# Substitutions in a minibinder against Sm protein B

The starting design was an 82-residue minibinder that laid a four-stranded sheet and an adjoining loop against its target, Sm protein B. All effects on binding were estimated from computed structures, and none has been checked by experiment.

Target sequence: MVLPLDVLDDNLESRMRLILKDGRRLRGEFIGYDQYMNVVLEDTEEETDESTRRLGTVVLRGNNVVSMVLDE

Starting binder: MSESEILRELLKEGFKGIEAVNGDYDDDGKLLYYAILIKEEYLEDVKDIVEFLKKRYPNRKIEVAPVIGRKKRAIIYVYPIN

Modelled complex:
Amino acid sequence: MVLPLDVLDDNLESRMRLILKDGRRLRGEFIGYDQYMNVVLEDTEEETDESTRRLGTVVLRGNNVVSMVLDE
Amino acid sequence: MSESEILRELLKEGFKGIEAVNGDYDDDGKLLYYAILIKEEYLEDVKDIVEFLKKRYPNRKIEVAPVIGRKKRAIIYVYPIN
């Protein structure tokens, strides 16, 4: 899935919840993206059914993102 | 080569603005590229970092992309040997 640019721009600096193609669930502050639709998250946490793991700052491929929504 | 190896070499060379080094891999575990995220305060180092990487890894393609967002960053992409 390719993320639309207007969704990316509308949600810059927001805390987001992401689901990846491999099933991983992430939360983090969405701070930027590049021309290849890779996204940069800050203060990122990976959630499993059993635990939360802190990842810090990460760069993710947009192609690996199944959903990206506000973490409300 | 690994994300840790790239980070160590960049730090050893004196580059301070490395915010993250992430590898992206295909389903078979084969590397697609490494992404090196450079902090806003160190964007002036990007040219020097690229020149170092070209010298260290002369057969790899290297590209730079600006990050669109409130704080400026750059991502340096290091591709595998073809």

In the middle of the interface, binder L37, V67 and I75 covered the hydrophobic patch around target V40 and V59. Binder N22 and I68 hydrogen-bonded to the backbones of target V59 and Y33, respectively, and binder Y77 bonded to target D34 and N38. Around these, binder D24, R70 and R73 formed salt bridges with target R61, E13 and E42. Each mutant was compared with the reference, meaning the best design up to that point.

## A to R at positions 35 and 65

The first mutant changed A to R at positions 35 and 65, and predicted binding was weaker. Binder A35 had grazed target V59, while A65 rested against target D34, Q35 and Y36. The mutant could not be placed confidently, perhaps because arginine was too bulky at one or both sites.

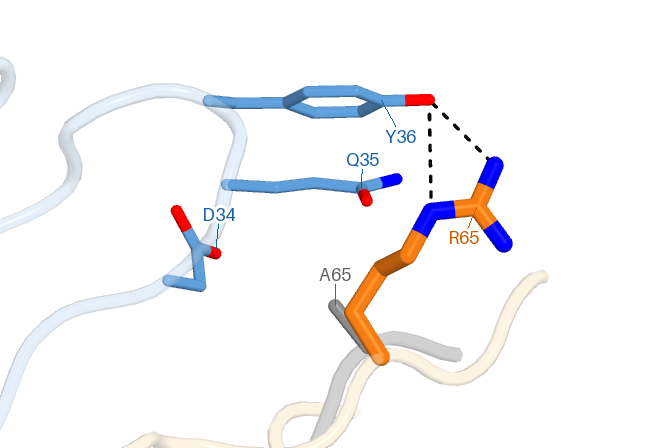
A to R at position 65 near target D34, Q35 and Y36, with the old side chain gray, the new one orange and target residues blue. Only one of the repeated predictions is pictured each time, with dashes for its possible hydrogen bonds; the text goes by what most predictions agree on, which may be fewer bonds.

## L to N at position 37

Changing L to N at position 37 weakened predicted binding. The leucine, on the binder's second strand, had covered target V40 and V59. No reliable complex emerged with asparagine, whose polar amide probably made a poor partner for two valines.

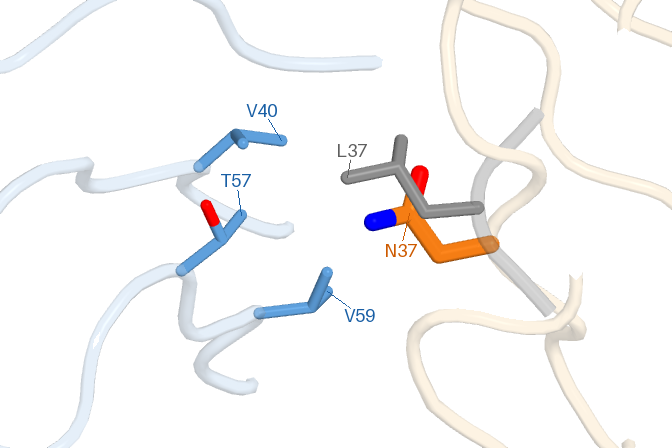
L to N at position 37, beside target V40, T57 and V59.

## A to K at position 65 and V to Q at position 67

With A to K at position 65 and V to Q at position 67, modelled binding was weaker. Binder A65 had lain against target D34 through Y36, and binder V67 against target G32, Y33 and V40. Both replacements were longer and more polar, but the uncertain placement left neither individually to blame.

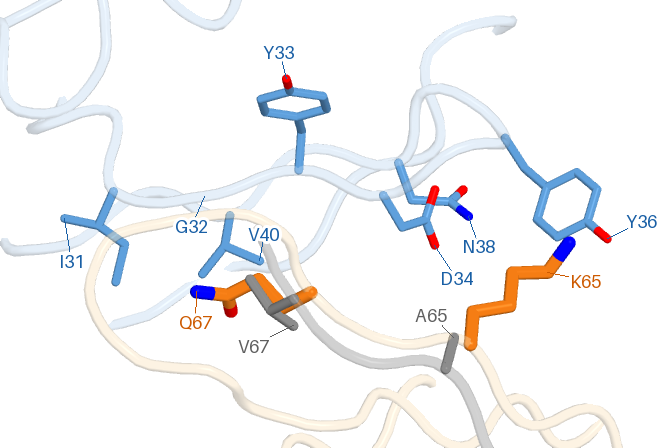
V to Q at position 67 and A to K at position 65, with target residues including G32, D34, Y36 and V40.

## I to L at position 68 and Y to F at position 77

Pairing I to L at position 68 with Y to F at position 77 gave weaker predicted binding and no dependable arrangement. Binder I68 had held target Y33 through packing and a backbone hydrogen bond. Phenylalanine lacks the hydroxyl that linked binder Y77 to target D34 and N38, a plausible cost, although leucine's different branching may also have mattered.

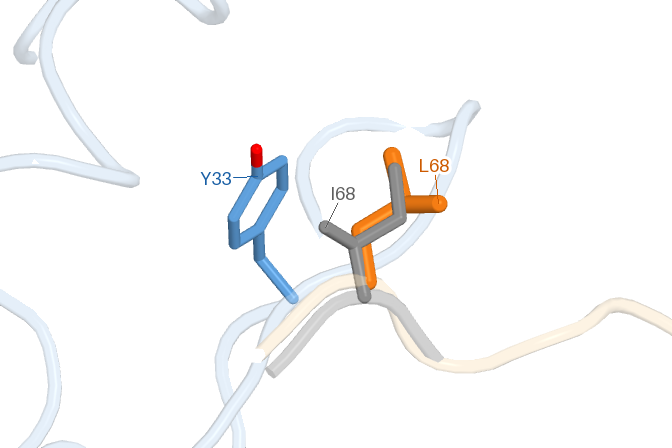
I to L at position 68, next to target Y33.

## N to K at position 22

Predicted binding weakened with N to K at position 22. The asparagine, on the binder's first strand, had hydrogen-bonded to the backbone of target V59. A long, flexible lysine probably could not reproduce that geometry, though its contacts remained unresolved.

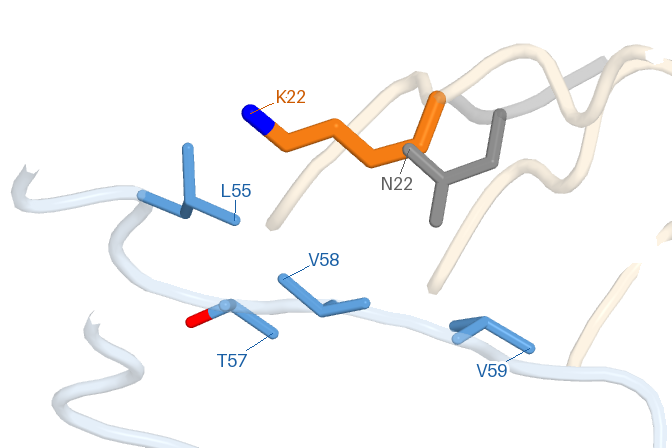
N to K at position 22, with target L55, T57, V58 and V59.

## N to E at position 22 and E to D at position 63

A mutant combining N to E at position 22 and E to D at position 63 was predicted to bind more weakly. The original residues had hydrogen-bonded to the target's V59 backbone and Y36, respectively. Altering their reach may have disrupted either bond, but no trustworthy complex was available to show it.

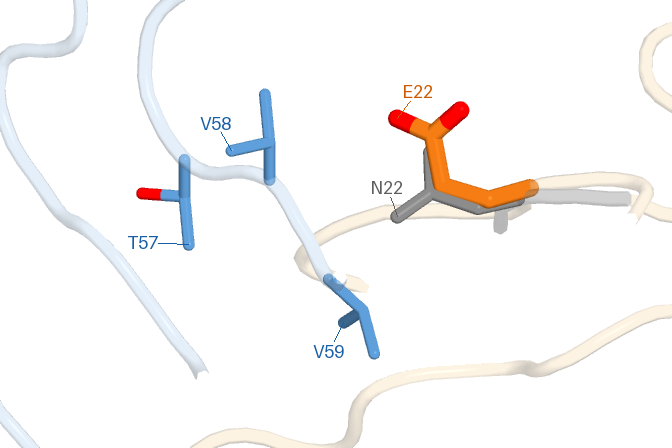
N to E at position 22, alongside target T57, V58 and V59.

## Y to L at position 33

Substituting Y to L at position 33 strengthened predicted binding, and this mutant became the reference. Leucine leaned on target R61 as tyrosine had. Elsewhere, binder D24 gained a hydrogen bond to target N64, and binder A65 lost contact with target Q35. The smaller side chain may have let this end of the sheet settle better.

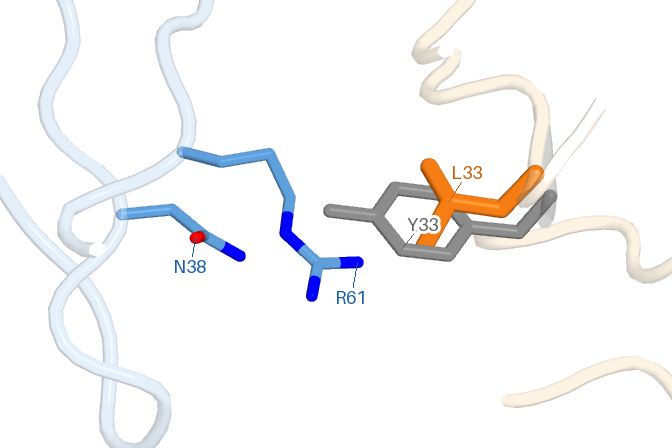
Y to L at position 33, near target N38 and R61.

## D to R at position 24 and E to M at position 63

Together, D to R at position 24 and E to M at position 63 made predicted binding far weaker, with no convincing placement. Binder D24 had paired with target R61 and bonded to N64, whereas binder E63 only brushed target Y36 in the reference. Repulsion between the two arginines was a likely, though unisolated, cause.

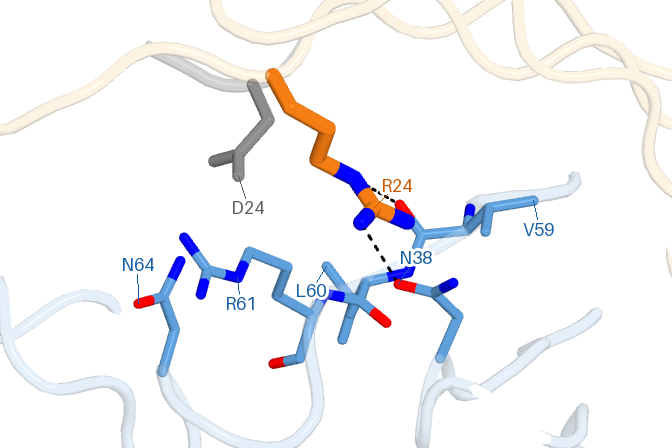
D to R at position 24, with target residues including R61 and N64.

## L to A at position 37 and G to V at position 69

Computed binding was far weaker after L to A at position 37 and G to V at position 69. The first trimmed the side chain covering target V40 and V59; the second enlarged a loop residue that had skimmed target L12, I31 and G32. Either lost packing or a strained loop could explain why no clear binding mode emerged.

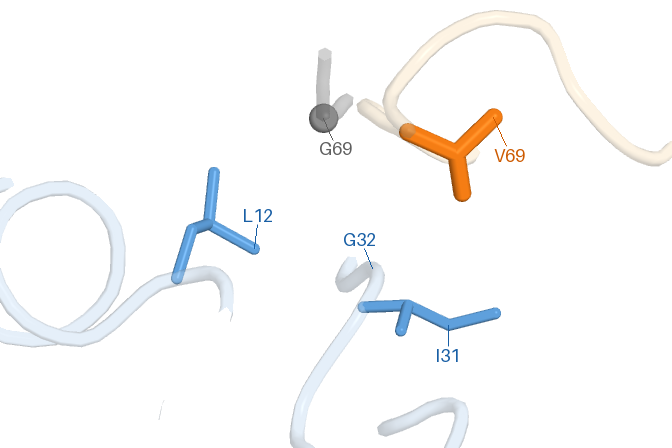
G to V at position 69, near target L12, I31 and G32.

## D to Q at position 24 and L to Y at position 33

Combining D to Q at position 24 with L to Y at position 33 left predicted binding about the same, so the reference stood. Glutamine exchanged aspartate's salt bridge and hydrogen bond for bonds to the backbone of target V59 and R61, while the restored tyrosine bonded to target N38. Binder D27 gained a salt bridge to target K21, but binder A65 and V67 lost some packing. Gains and losses apparently balanced.

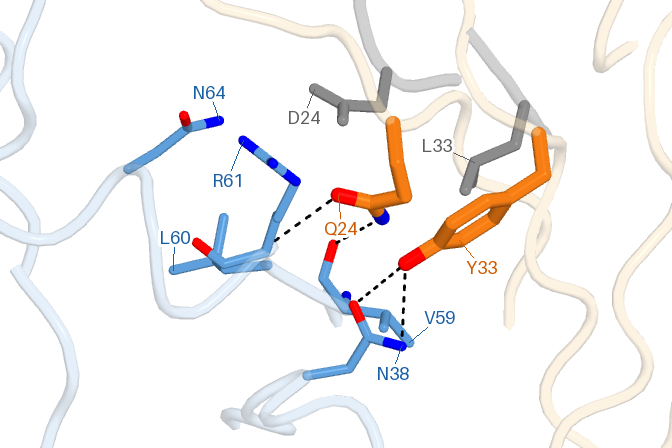
D to Q at position 24 and L to Y at position 33, around target N38, V59, R61 and N64.

## N to K at position 22, revisited

Repeated on the current reference, N to K at position 22 again weakened predicted binding. This time the lysine could be placed: it only grazed target T57, and the hydrogen bond to the target's V59 backbone was gone. That supported the idea that a short polar side chain suited this site.

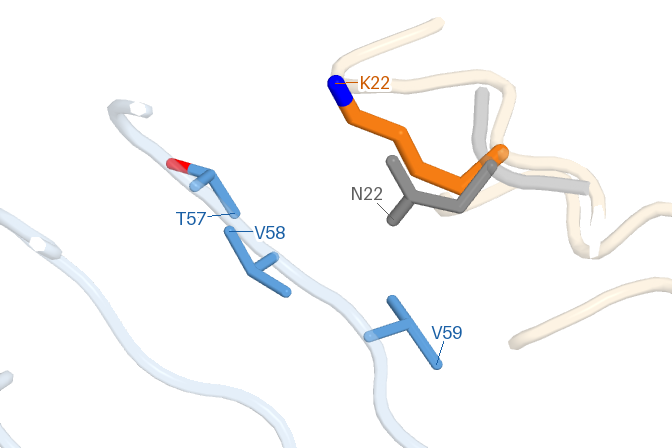
N to K at position 22, beside target T57, V58 and V59.

## E to K at position 63

Predicted binding was essentially unchanged by E to K at position 63, and the substitution was not kept. Both side chains made only glancing contact with target Y36, suggesting that charge mattered little here.

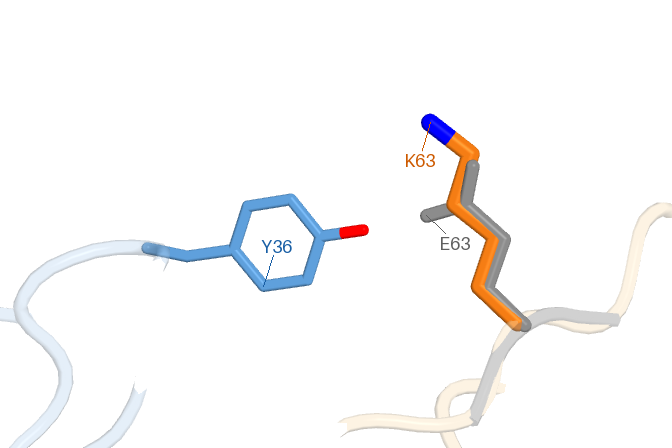
E to K at position 63, next to target Y36.

## E to H at position 19 and P to F at position 66

The mutant with E to H at position 19 and P to F at position 66 had far weaker predicted binding. Binder E19 had rested on target T57, close to the like charge of target E42, and binder P66 had lightly touched target Y33 and D34. With the mutant's placement uncertain, the contacts did not explain the loss.

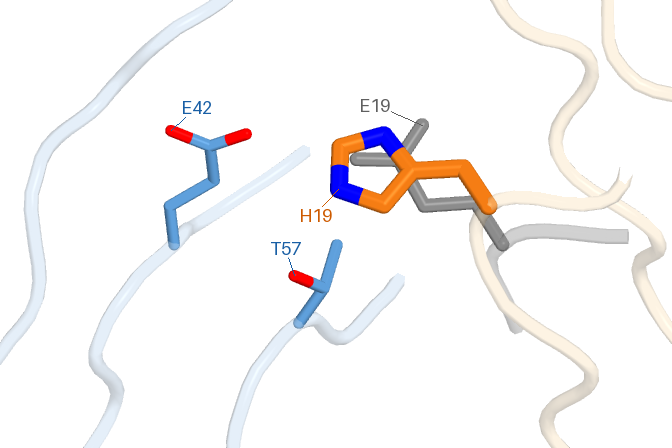
E to H at position 19, with target E42 and T57.

## A to V at position 35

On its own, A to V at position 35 made modelled binding far weaker. The alanine sat directly against target V59 in the reference, and valine yielded no reliable complex. The space was probably too tight for two extra methyl groups, however well their chemistry matched.

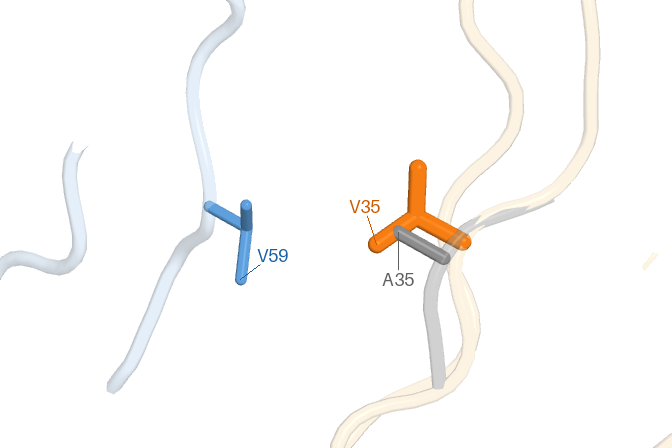
A to V at position 35, beside target V59.

## D to L at position 24

Predicted binding became far stronger with D to L at position 24, which was carried forward. Leucine gave up the salt bridge to target R61 and the bond to N64, instead nestling against target L60 and R61. Binder Y25 gained a backbone hydrogen bond to that arginine, binder L32 packed against it, and binder D27 paired with target K21, although binder V67 left target V40.

An arginine has a hydrocarbon stem as well as a charged tip. Nonpolar packing around this one, with the accompanying contacts, was apparently worth more than the original charge pair.

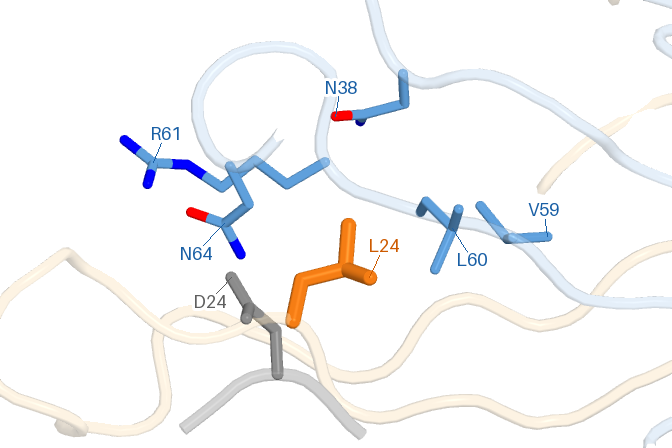
D to L at position 24, among target N38, V59, L60, R61 and N64.

## L to A at position 37

Made alone, L to A at position 37 left predicted binding far weaker. Alanine lost contact with target V40 and scarcely reached T57 and V59. Binder E63 gained packing against target Y36 and binder R73 a salt bridge to target E42, but these evidently could not compensate for uncovering the hydrophobic center.

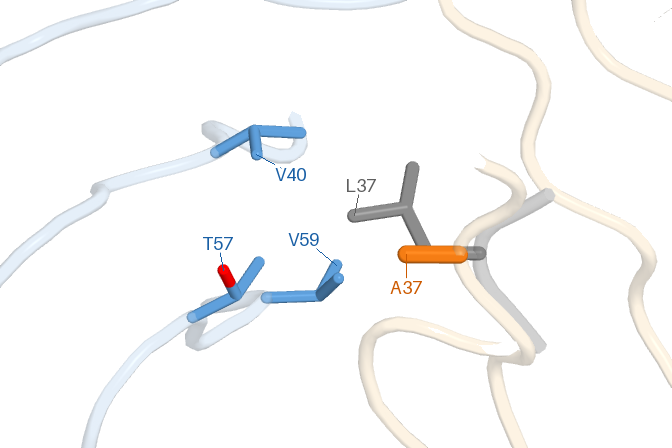
L to A at position 37, with target V40, T57 and V59.

## N to S at position 22 and N to K at position 59

Introducing N to S at position 22 and N to K at position 59 gave stronger predicted binding, and both entered the reference. Serine kept the hydrogen bond to the backbone of target V59 and also packed against that residue. Binder L24 gained contact with the same valine as binder L37 lost it, and binder E63 met target Y36. Binder position 59 had no consistent target contact before or after, so serine seemed the likelier contributor, but it was never tested alone.

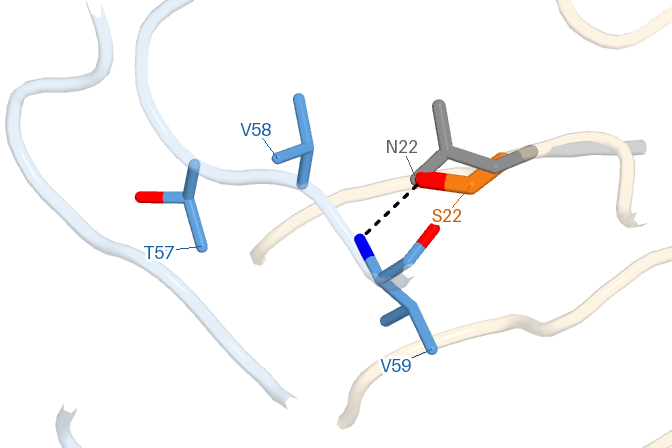
N to S at position 22, alongside target T57, V58 and V59.

## E to Q at position 19 and A to V at position 65

With E to Q at position 19 and A to V at position 65, computed binding was stronger, making this the new reference. Glutamine stayed against target T57 and hydrogen-bonded to target E42, which also regained its salt bridge with binder R73. Valine lay against target D34 as alanine had, while binder L24 lost contact with target L60. Removing a negative charge near target E42 plausibly helped, though the valine may have contributed too.

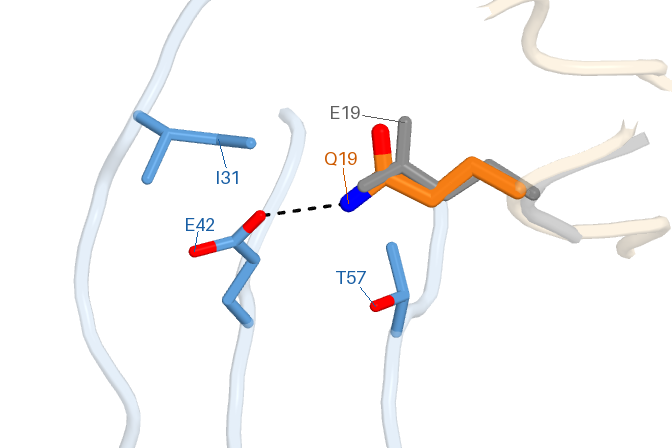
E to Q at position 19, near target I31, E42 and T57.

## Y to Q at position 25 and G to V at position 69

Changing Y to Q at position 25 and G to V at position 69 produced far weaker predicted binding. Binder Q25 kept the backbone hydrogen bond to target R61 and added one to N64, binder V69 packed against target I31 and G32, and binder R70 paired with target E13. Binder I75 lost contact with target V59, but the contacts alone did not explain so large a drop.

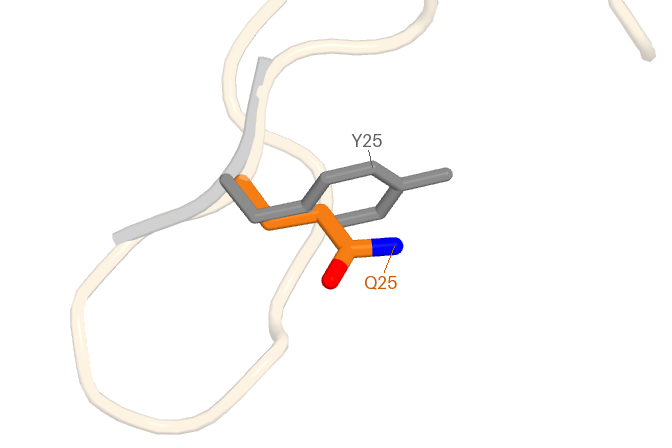
Y to Q at position 25, with no target residue near enough to be drawn.

## The final design and what the target wants

The best design was the reference obtained with E to Q at position 19 and A to V at position 65. It also carried S22, L24, L33 and K59, and its predicted binding was far stronger than the starting design's, with a confidently modelled interface.

Final binder: MSESEILRELLKEGFKGIQAVSGLYDDDGKLLLYAILIKEEYLEDVKDIVEFLKKRYPKRKIEVVPVIGRKKRAIIYVYPIN

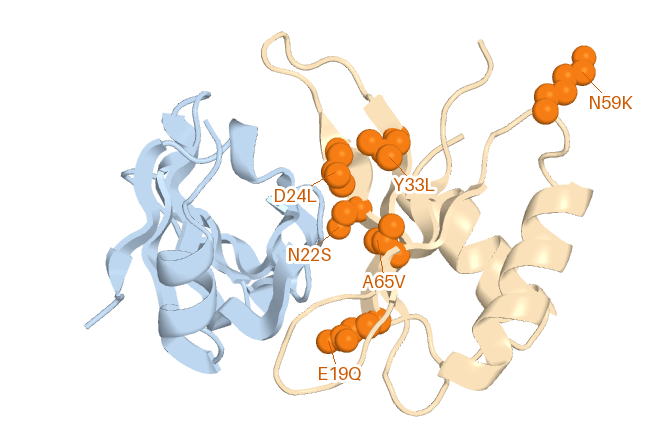
The final complex, with the target pale blue, the binder pale orange and side chains that differ from the start as orange spheres.

The predictions favored a closely fitted hydrophobic center over target V40 and V59, with leucine at binder position 37 and alanine at 35, accompanied by I75. Around target R61, they preferred leucines at binder positions 24 and 33. Binder position 22 suited a short polar side chain able to bond to the target's V59 backbone, and a neutral amide at binder position 19 appeared to suit target E42. The final design also retained the backbone bond from binder I68 to target Y33 and the bonds from binder Y77 to target D34 and N38, while binder position 63 tolerated a charge reversal.

On the binder, the predictions argued against shrinking L37 or making it polar, enlarging A35, or placing lysine at 22. Arginine at 24, long basic residues at 65 and valine at 69 also looked unfavorable, although each appeared only alongside another substitution.